Recognition of an 8-oxo-dGTP diphosphatase by a nanobody

A surface that mixes hydrocarbon with charge poses a chemical problem: a partner must cover the nonpolar side chains without stranding the charged ones away from water. The target here, 8-oxo-dGTP diphosphatase from Hyphomicrobiales, presents such a surface, built from helices, a strand and loops. All structures and outcomes below are predictions from a structural model, plausible but untested by experiment.

Target sequence: MANIVNATFLGPKGILLARRSQHKKAYPGLWSFPGGHVEENETLEEALVRETEEELNTRPQSFEFLMQISDPVSQAVTYHIYIVSRWDREPEIANNEHTELKWLSVDEAKNLRDLALMEYLAVFEQLELFQQKRETALLSEKH

Starting nanobody: QVQLQESGGGLVQPGGSLRLSCAASGTILSLSLMGWYRQAPGKERELVASILRDGRTYYAESVEGRFTISRDNVKNTLYLQMNSLKPEDTAMYYCRDFLSQSWGQGTQVTVSS

Here is the predicted structure of the unmutated complex.
Amino acid sequence: MANIVNATFLGPKGILLARRSQHKKAYPGLWSFPGGHVEENETLEEALVRETEEELNTRPQSFEFLMQISDPVSQAVTYHIYIVSRWDREPEIANNEHTELKWLSVDEAKNLRDLALMEYLAVFEQLELFQQKRETALLSEKH
Amino acid sequence: QVQLQESGGGLVQPGGSLRLSCAASGTILSLSLMGWYRQAPGKERELVASILRDGRTYYAESVEGRFTISRDNVKNTLYLQMNSLKPEDTAMYYCRDFLSQSWGQGTQVTVSS
Repeated sequence: MANIVNATFLGPKGILLARRSQHKKAYPGLWSFPGGHVEENETLEEALVRETEEELNTRPQSFEFLMQISDPVSQAVTYHIYIVSRWDREPEIANNEHTELKWLSVDEAKNLRDLALMEYLAVFEQLELFQQKRETALLSEKH
Repeated sequence: QVQLQESGGGLVQPGGSLRLSCAASGTILSLSLMGWYRQAPGKERELVASILRDGRTYYAESVEGRFTISRDNVKNTLYLQMNSLKPEDTAMYYCRDFLSQSWGQGTQVTVSS
């Protein structure tokens, strides 16, 4: 059983997607979220911080679990999706795992044709709901 | 609990057509993100088509222009219309609810001369 963490950076520019390098064994050249395998004796959150530092040269400062996805091809692989809402520096490509970063609105992300997993469409919809609930809660507090 | 039941598979000649159905319970298809996958013997399962809550559709390159995904909200049923079928479309076809990550049992499609 393999556990993978994925970071969904969510900010004013939308959500951050990363294009996988062509040398990747799984889903080469397709759009995904930054992340990677959880190592032995590592928590999911420790892996999230480590992977985002290695891949994006940024440290998550505020994050929370959103949902998990089982890989449709390999049922022994589980993706643990976290929302990252604060970080210490602008994400940039910091290793050879990815070739491109792109900030997209949720609607723009839903229009991508070359997603690594179609299950990301469910993540995009949950991120929309998360933003909607947060916006509604902030309005209620102001009134 | 989400339950999905596929039907409509069968044996067909190249160039023929089939319509697959996926009856759903425990979810409302008009509010769901749904898709079709297929798996041929000895191959990995692959996405064929999906449909978003807002009606946008996605297709694998190998089936685009030949297959059409749709849903009937009254019958709570997802469909896959498959036209211009080819031998390489031979596979077990599965319905999937992406949010619950539920799978159906599958329906076999065989395209043979």

Residues are numbered sequentially along each chain, not by an antibody convention. At the outset, the nanobody's CDR1 and CDR2 loops face a helical stretch of the target from Asp107 to Glu125. CDR3 reaches the target's Glu119, Gln126 and the strand around Ile69, while framework residues touch Pro72, Val73, Arg113, Met118 and Glu119. Each round tests a nanobody mutation against the incumbent, the best design so far.

1. R53S, computed against the starting design, is negative for binding. Arg53 in CDR2 forms a salt bridge with the target's Glu125, and with serine the model finds no reliable pose. Losing that charge pair may be the cost in this setting. The starting design remains the incumbent.

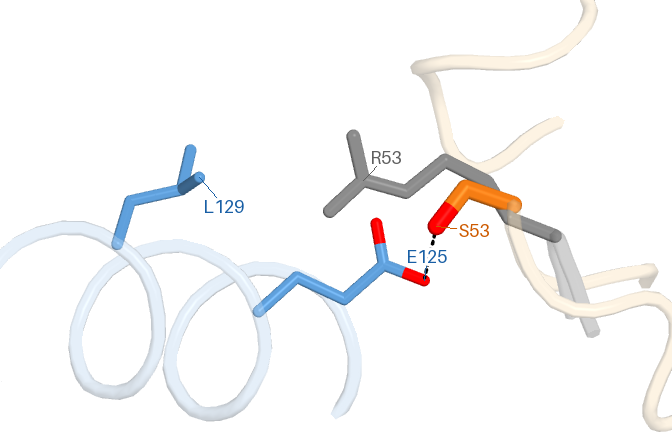
R53S beside target Glu125 and Leu129, with the old side chain in gray, the new one in orange and target residues in blue. Throughout, dashed lines are the polar contacts of just the one model drawn; some don't hold up in repeat predictions, and the text doesn't count them.

2. The L33V variant looks like a better binder in the model and becomes the incumbent. Leu33 in CDR1 rests against the target's helical Leu121 and Ala122, and valine does the same. The contacts alone do not explain the gain, though a shorter, β-branched side chain may fit more easily against the helix.

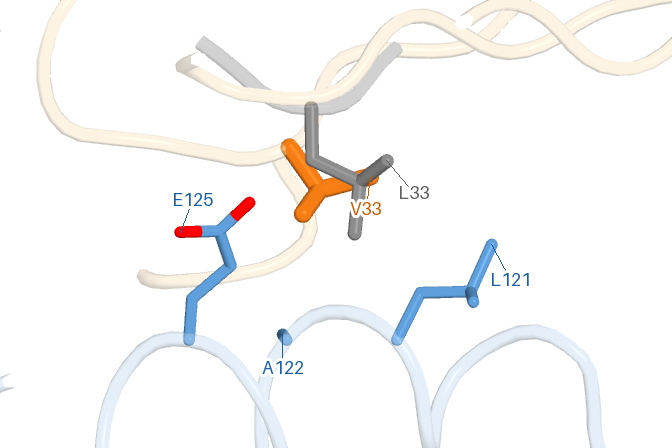
L33V with target Leu121, Ala122 and Glu125.

3. For F98D, the binding outlook is likely strongly negative. Phe98 in CDR3 lies against the target's Glu119, whereas the aspartate variant cannot be placed with confidence. The mutation probably removes useful nonpolar surface while setting one carboxylate beside another. Phenylalanine stays.

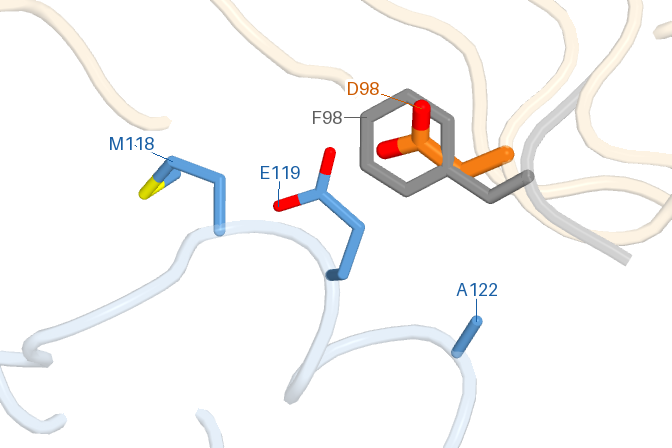
F98D with target Met118, Glu119 and Ala122.

4. Y58L, computed against the incumbent, is strongly negative for binding. Tyr58 in CDR2 hydrogen-bonds to the backbone of the target's Lys110 and packs against Arg113, Met118 and Leu121. Leucine gives no dependable pose, perhaps because it offers neither a flat ring nor a polar group. It is discarded.

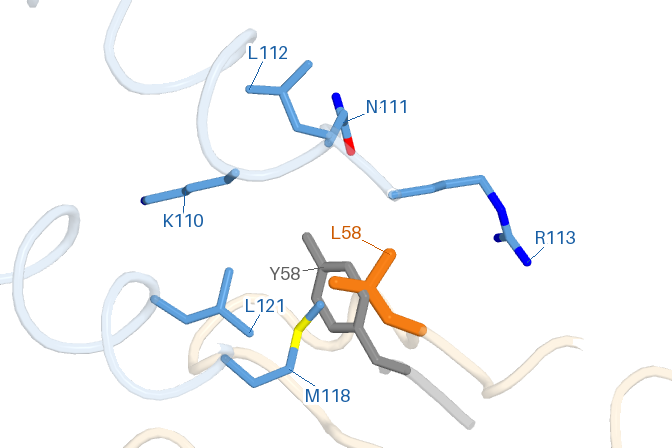
Y58L with target Lys110, Asn111, Leu112, Arg113, Met118 and Leu121.

5. The Y58H variant is predicted to bind better and becomes the incumbent, carrying Val33 with it. Histidine keeps the hydrogen bond to the target's Lys110 backbone and the packing on Met118 and Leu121, giving up the contact with Arg113. A smaller ring may accomplish the same bonding and packing with less crowding.

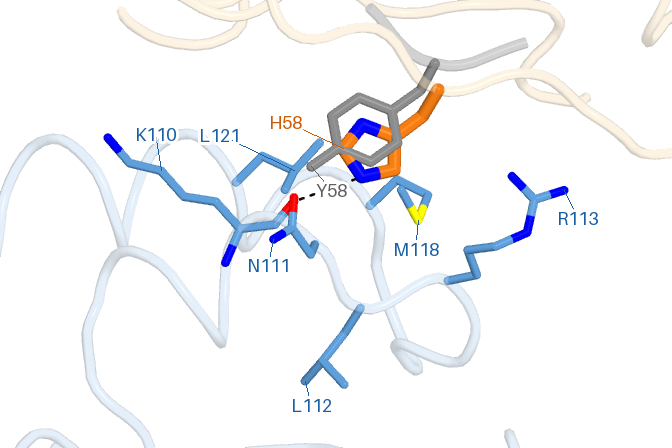
Y58H with target Lys110, Asn111, Leu112, Arg113, Met118 and Leu121.

6. The binding outlook for R96Q is likely negative. Arg96 in CDR3 ties together separate parts of the target, with a salt bridge to Glu119 and a hydrogen bond to the Ser70 backbone. Glutamine merely grazes Glu119, apparently lacking the reach and charge for the task. Arginine is retained.

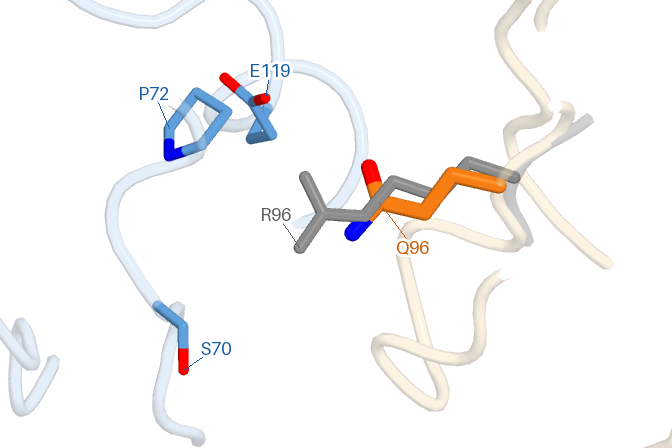
R96Q with target Ser70, Pro72 and Glu119.

7. L99Y is computed to be far less favorable for binding than the incumbent. Leu99 in CDR3 leans on the target's Gln126, and tyrosine leaves the pose uncertain. The longer, rigid side chain may be hard to accommodate at the helix, although no reliable structure shows a clash. Leucine stays.

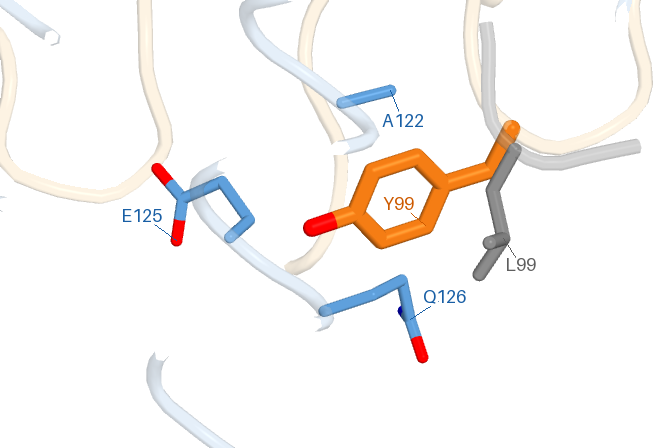
L99Y with target Ala122, Glu125 and Gln126.

8. The Q101R variant looks like a worse binder in the model and is set aside. Gln101 in CDR3 packs against the target's Ile69 and hydrogen-bonds to the Ser70 backbone. Arginine only brushes Gln68, Ser70 and Thr78. A neutral amide, able both to donate and to accept hydrogen bonds, seems better matched to this strand.

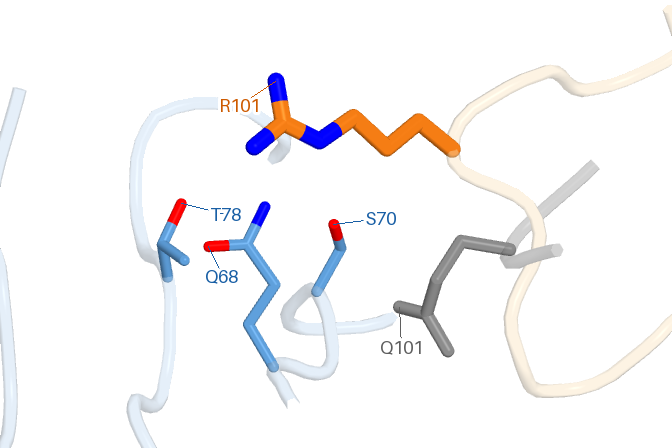
Q101R with target Gln68, Ser70 and Thr78, the old binder laid onto the new pose.

9. For D54S, the predicted effect on binding is strongly negative. Neither aspartate nor serine at this CDR2 position holds a steady contact with the target, but the neighbors suffer. The nanobody's Arg53 loses its backbone hydrogen bond to Glu125, and its Arg56 loses both the bond to the Asp107 backbone and the packing on Lys110. Asp54 may therefore organize the loop, and it is kept.

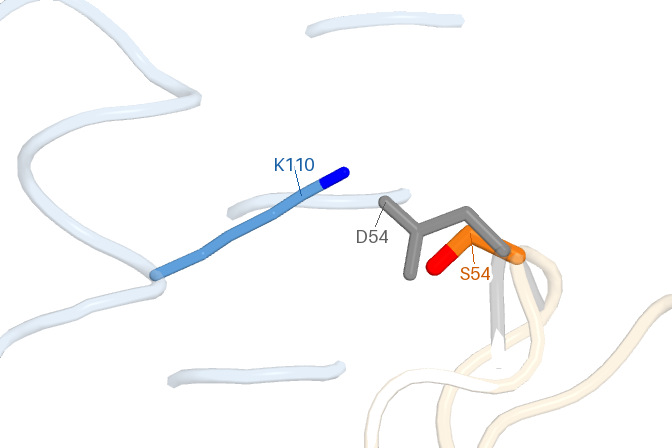
D54S with target Lys110.

10. R96L, computed against the incumbent, is strongly negative for binding. Like glutamine, leucine makes only glancing contact with the target's Glu119, forfeiting the salt bridge and the bond to Ser70. Its heavier penalty may reflect placing pure hydrocarbon where polar groups need partners. Arg96 remains.

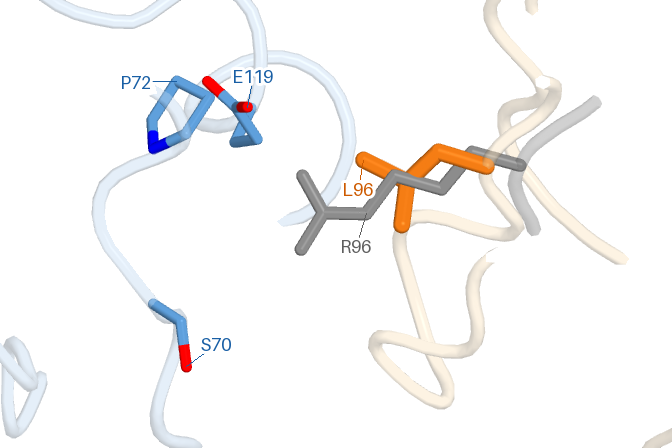
R96L with target Ser70, Pro72 and Glu119.

11. The H58Q variant is expected to be a much worse binder and is dropped. Glutamine preserves the hydrogen bond to the target's Lys110 backbone and adds another to the Leu112 backbone, but no longer packs on Met118 or Leu121. Elsewhere, the nanobody's Gln101 gains a bond to the Gln68 backbone, while its Val33 leaves Ala122 and its Arg56 stops packing on Asn111. Together with the leucine result, this suggests that position 58 needs ring packing and hydrogen bonding at once.

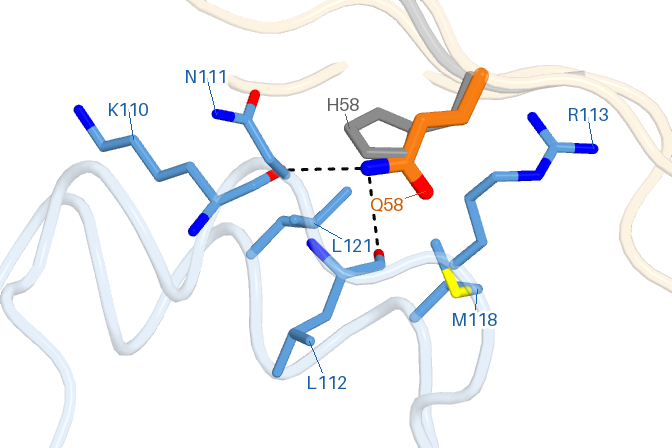
H58Q with target Lys110, Asn111, Leu112, Arg113, Met118 and Leu121.

12. The binding outlook for R56K is likely very poor. Arg56 in CDR2 forms a salt bridge with the target's Asp107, hydrogen-bonds to that residue's backbone and to Asn111, and packs on Asn111 and the like-charged Lys110. Lysine conserves the charge yet yields no trustworthy pose. The broad, flat guanidinium group probably sustains a network that an amine cannot, and arginine stays.

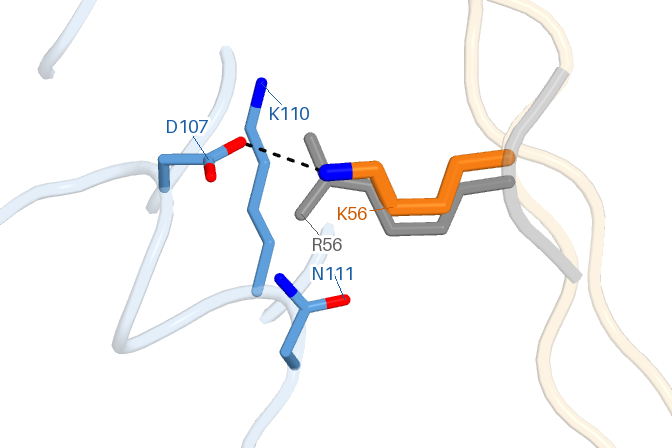
R56K with target Asp107, Lys110 and Asn111.

13. R53I is computed to weaken binding relative to the incumbent. In this design Arg53 packs on the target's Glu125 and Leu129, holding Glu125 by both a salt bridge and a backbone hydrogen bond. Isoleucine retains only the packing on Glu125, which plausibly leaves the carboxylate short of a polar partner. The nanobody's Val33 also loses Ala122, while its Gln101 gains a bond to the Gln68 backbone. The mutation is not kept.

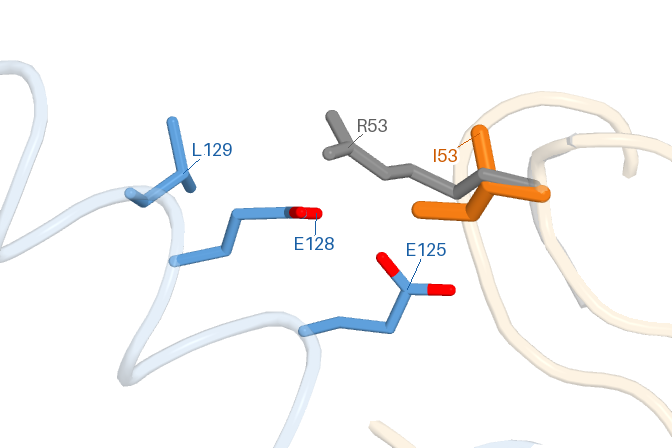
R53I with target Glu125, Glu128 and Leu129.

14. The V33Y variant looks like a much worse binder in the model. Valine by now touches the target's Leu121, Ala122 and Glu125. Tyrosine keeps Leu121 and Ala122, loses Glu125 and hydrogen-bonds to the Met118 backbone. The nanobody's Gln101 again reaches the Gln68 backbone, while its Arg56 loses packing on Asn111. The order of valine, leucine and tyrosine suggests that bulk is costly here even when it brings new hydrogen bonds. Valine stays.

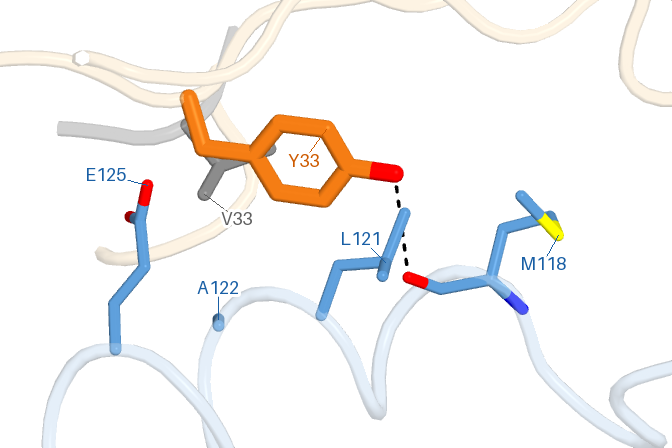
V33Y with target Met118, Leu121, Ala122 and Glu125.

15. For R56D, the binding outlook is likely strongly negative. The arginine's network with the target's Asp107, Lys110 and Asn111 gives way to an unresolved pose. Aspartate might in principle pair with Lys110, but it is short and would face the like charge of Asp107. As with lysine, loss of the guanidinium group is a likely cause, and Arg56 is retained.

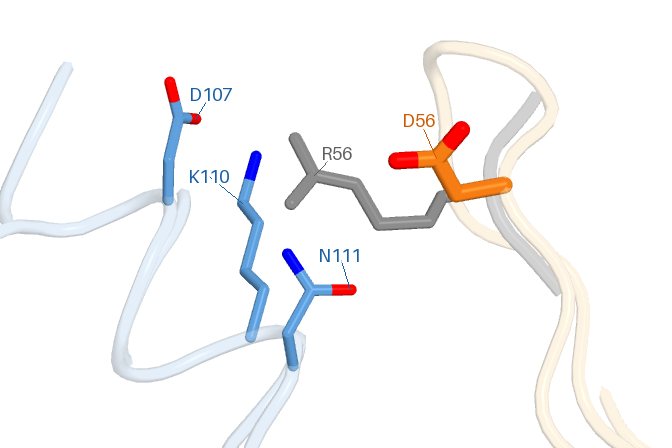
R56D with target Asp107, Lys110 and Asn111.

16. F98R, computed against the incumbent, is strongly negative for binding. Phe98 here covers the target's Met118 and Glu119. Arginine could offer Glu119 an opposite charge, yet no convincing pose emerges. Since aspartate also fares badly, the position appears to favor nonpolar surface over charge of either sign. The incumbent stands.

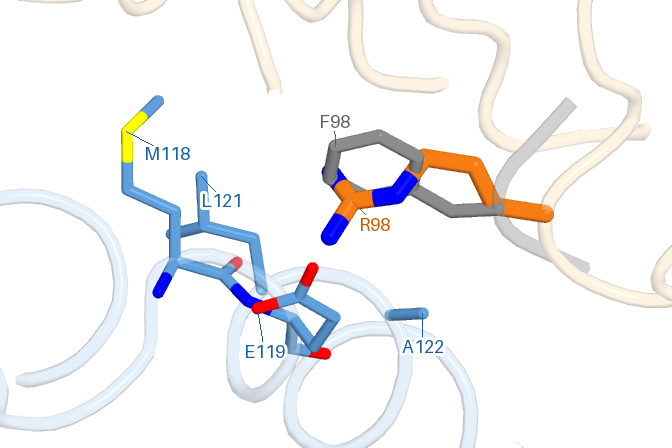
F98R with target Met118, Glu119, Leu121 and Ala122.

17. The F98L variant is predicted to bind neither better nor worse than the incumbent. Leucine keeps the contact with the target's Glu119 but not with Met118. The nanobody's Leu99 picks up Ala122, while its Val33 loses Leu121 and its Arg56 loses packing on Asn111. Hydrophobic character thus seems to matter more than aromaticity. With no clear gain, phenylalanine stays.

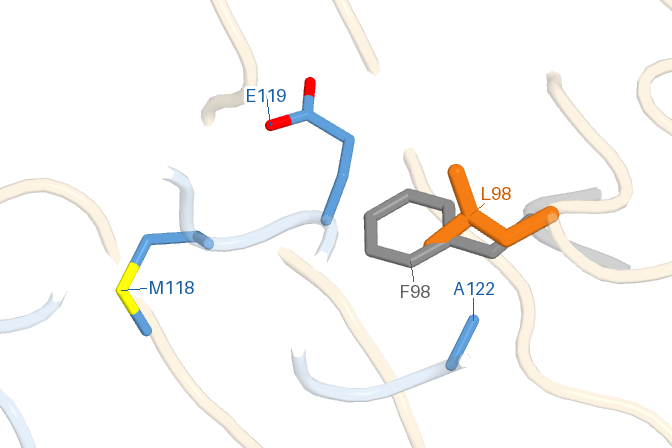
F98L with target Met118, Glu119 and Ala122.

18. The binding outlook for R53S, now alongside Val33 and His58, is likely positive, and it becomes the incumbent. Serine gives up the salt bridge to the target's Glu125 and the packing on Glu125 and Leu129. It keeps the backbone hydrogen bond to Glu125 and, unlike isoleucine, adds a side-chain bond to it. The nanobody's Asp54 also gains a salt bridge with Lys110. The same mutation is unfavorable in round 1, so the intervening mutations may seat the loop where a short hydroxyl side chain suffices; their separate roles are untested.

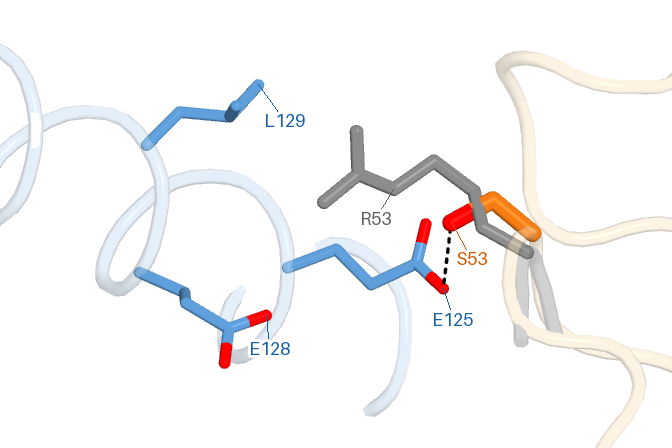
R53S with target Glu125, Glu128 and Leu129.

The best design overall is L33V+R53S+Y58H. It is predicted to bind far better than the starting nanobody, and its interface is modelled with confidence.

Final nanobody: QVQLQESGGGLVQPGGSLRLSCAASGTILSLSVMGWYRQAPGKERELVASILSDGRTHYAESVEGRFTISRDNVKNTLYLQMNSLKPEDTAMYYCRDFLSQSWGQGTQVTVSS

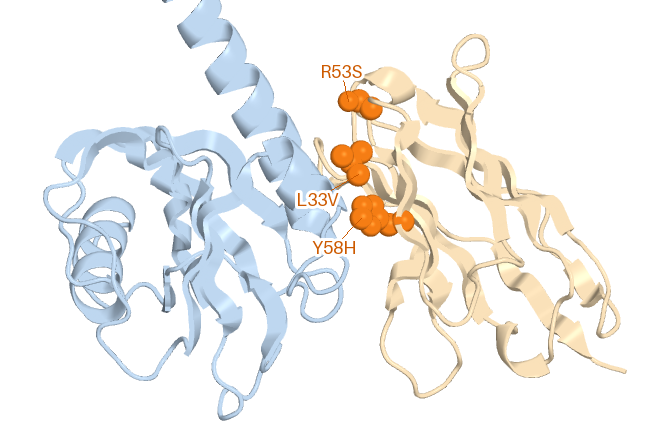
The final complex, with the target in pale blue, the nanobody in pale orange and the side chains that differ from the start as orange spheres.

Against the target's nonpolar patch of Met118, Leu121 and Ala122, the predictions favor a compact valine at nanobody position 33, phenylalanine or leucine at 98, and a polar ring at 58, preferably histidine, that also bonds to the Lys110 backbone. Around that patch they favor arginine at 56 for Asp107 and Asn111, arginine at 96 for Glu119 and Ser70, glutamine at 101 for the strand, and leucine at 99 for Gln126. Asp54 appears to support CDR2 and finally pairs with Lys110. Position 53 needs a polar partner for Glu125, with serine preferred only once Val33 and His58 are present. The framework contacts of the nanobody's Tyr37, Glu44, Leu47, Glu64 and Trp103, and that of Leu52 in CDR2, are present at both start and finish but are never varied.

The predictions argue against tyrosine at 33 or 99, charge at 98, leucine or glutamine at 58, isoleucine at 53, serine at 54 and arginine at 101. They also disfavor every replacement tried for Arg56 and Arg96, including the seemingly conservative lysine at 56.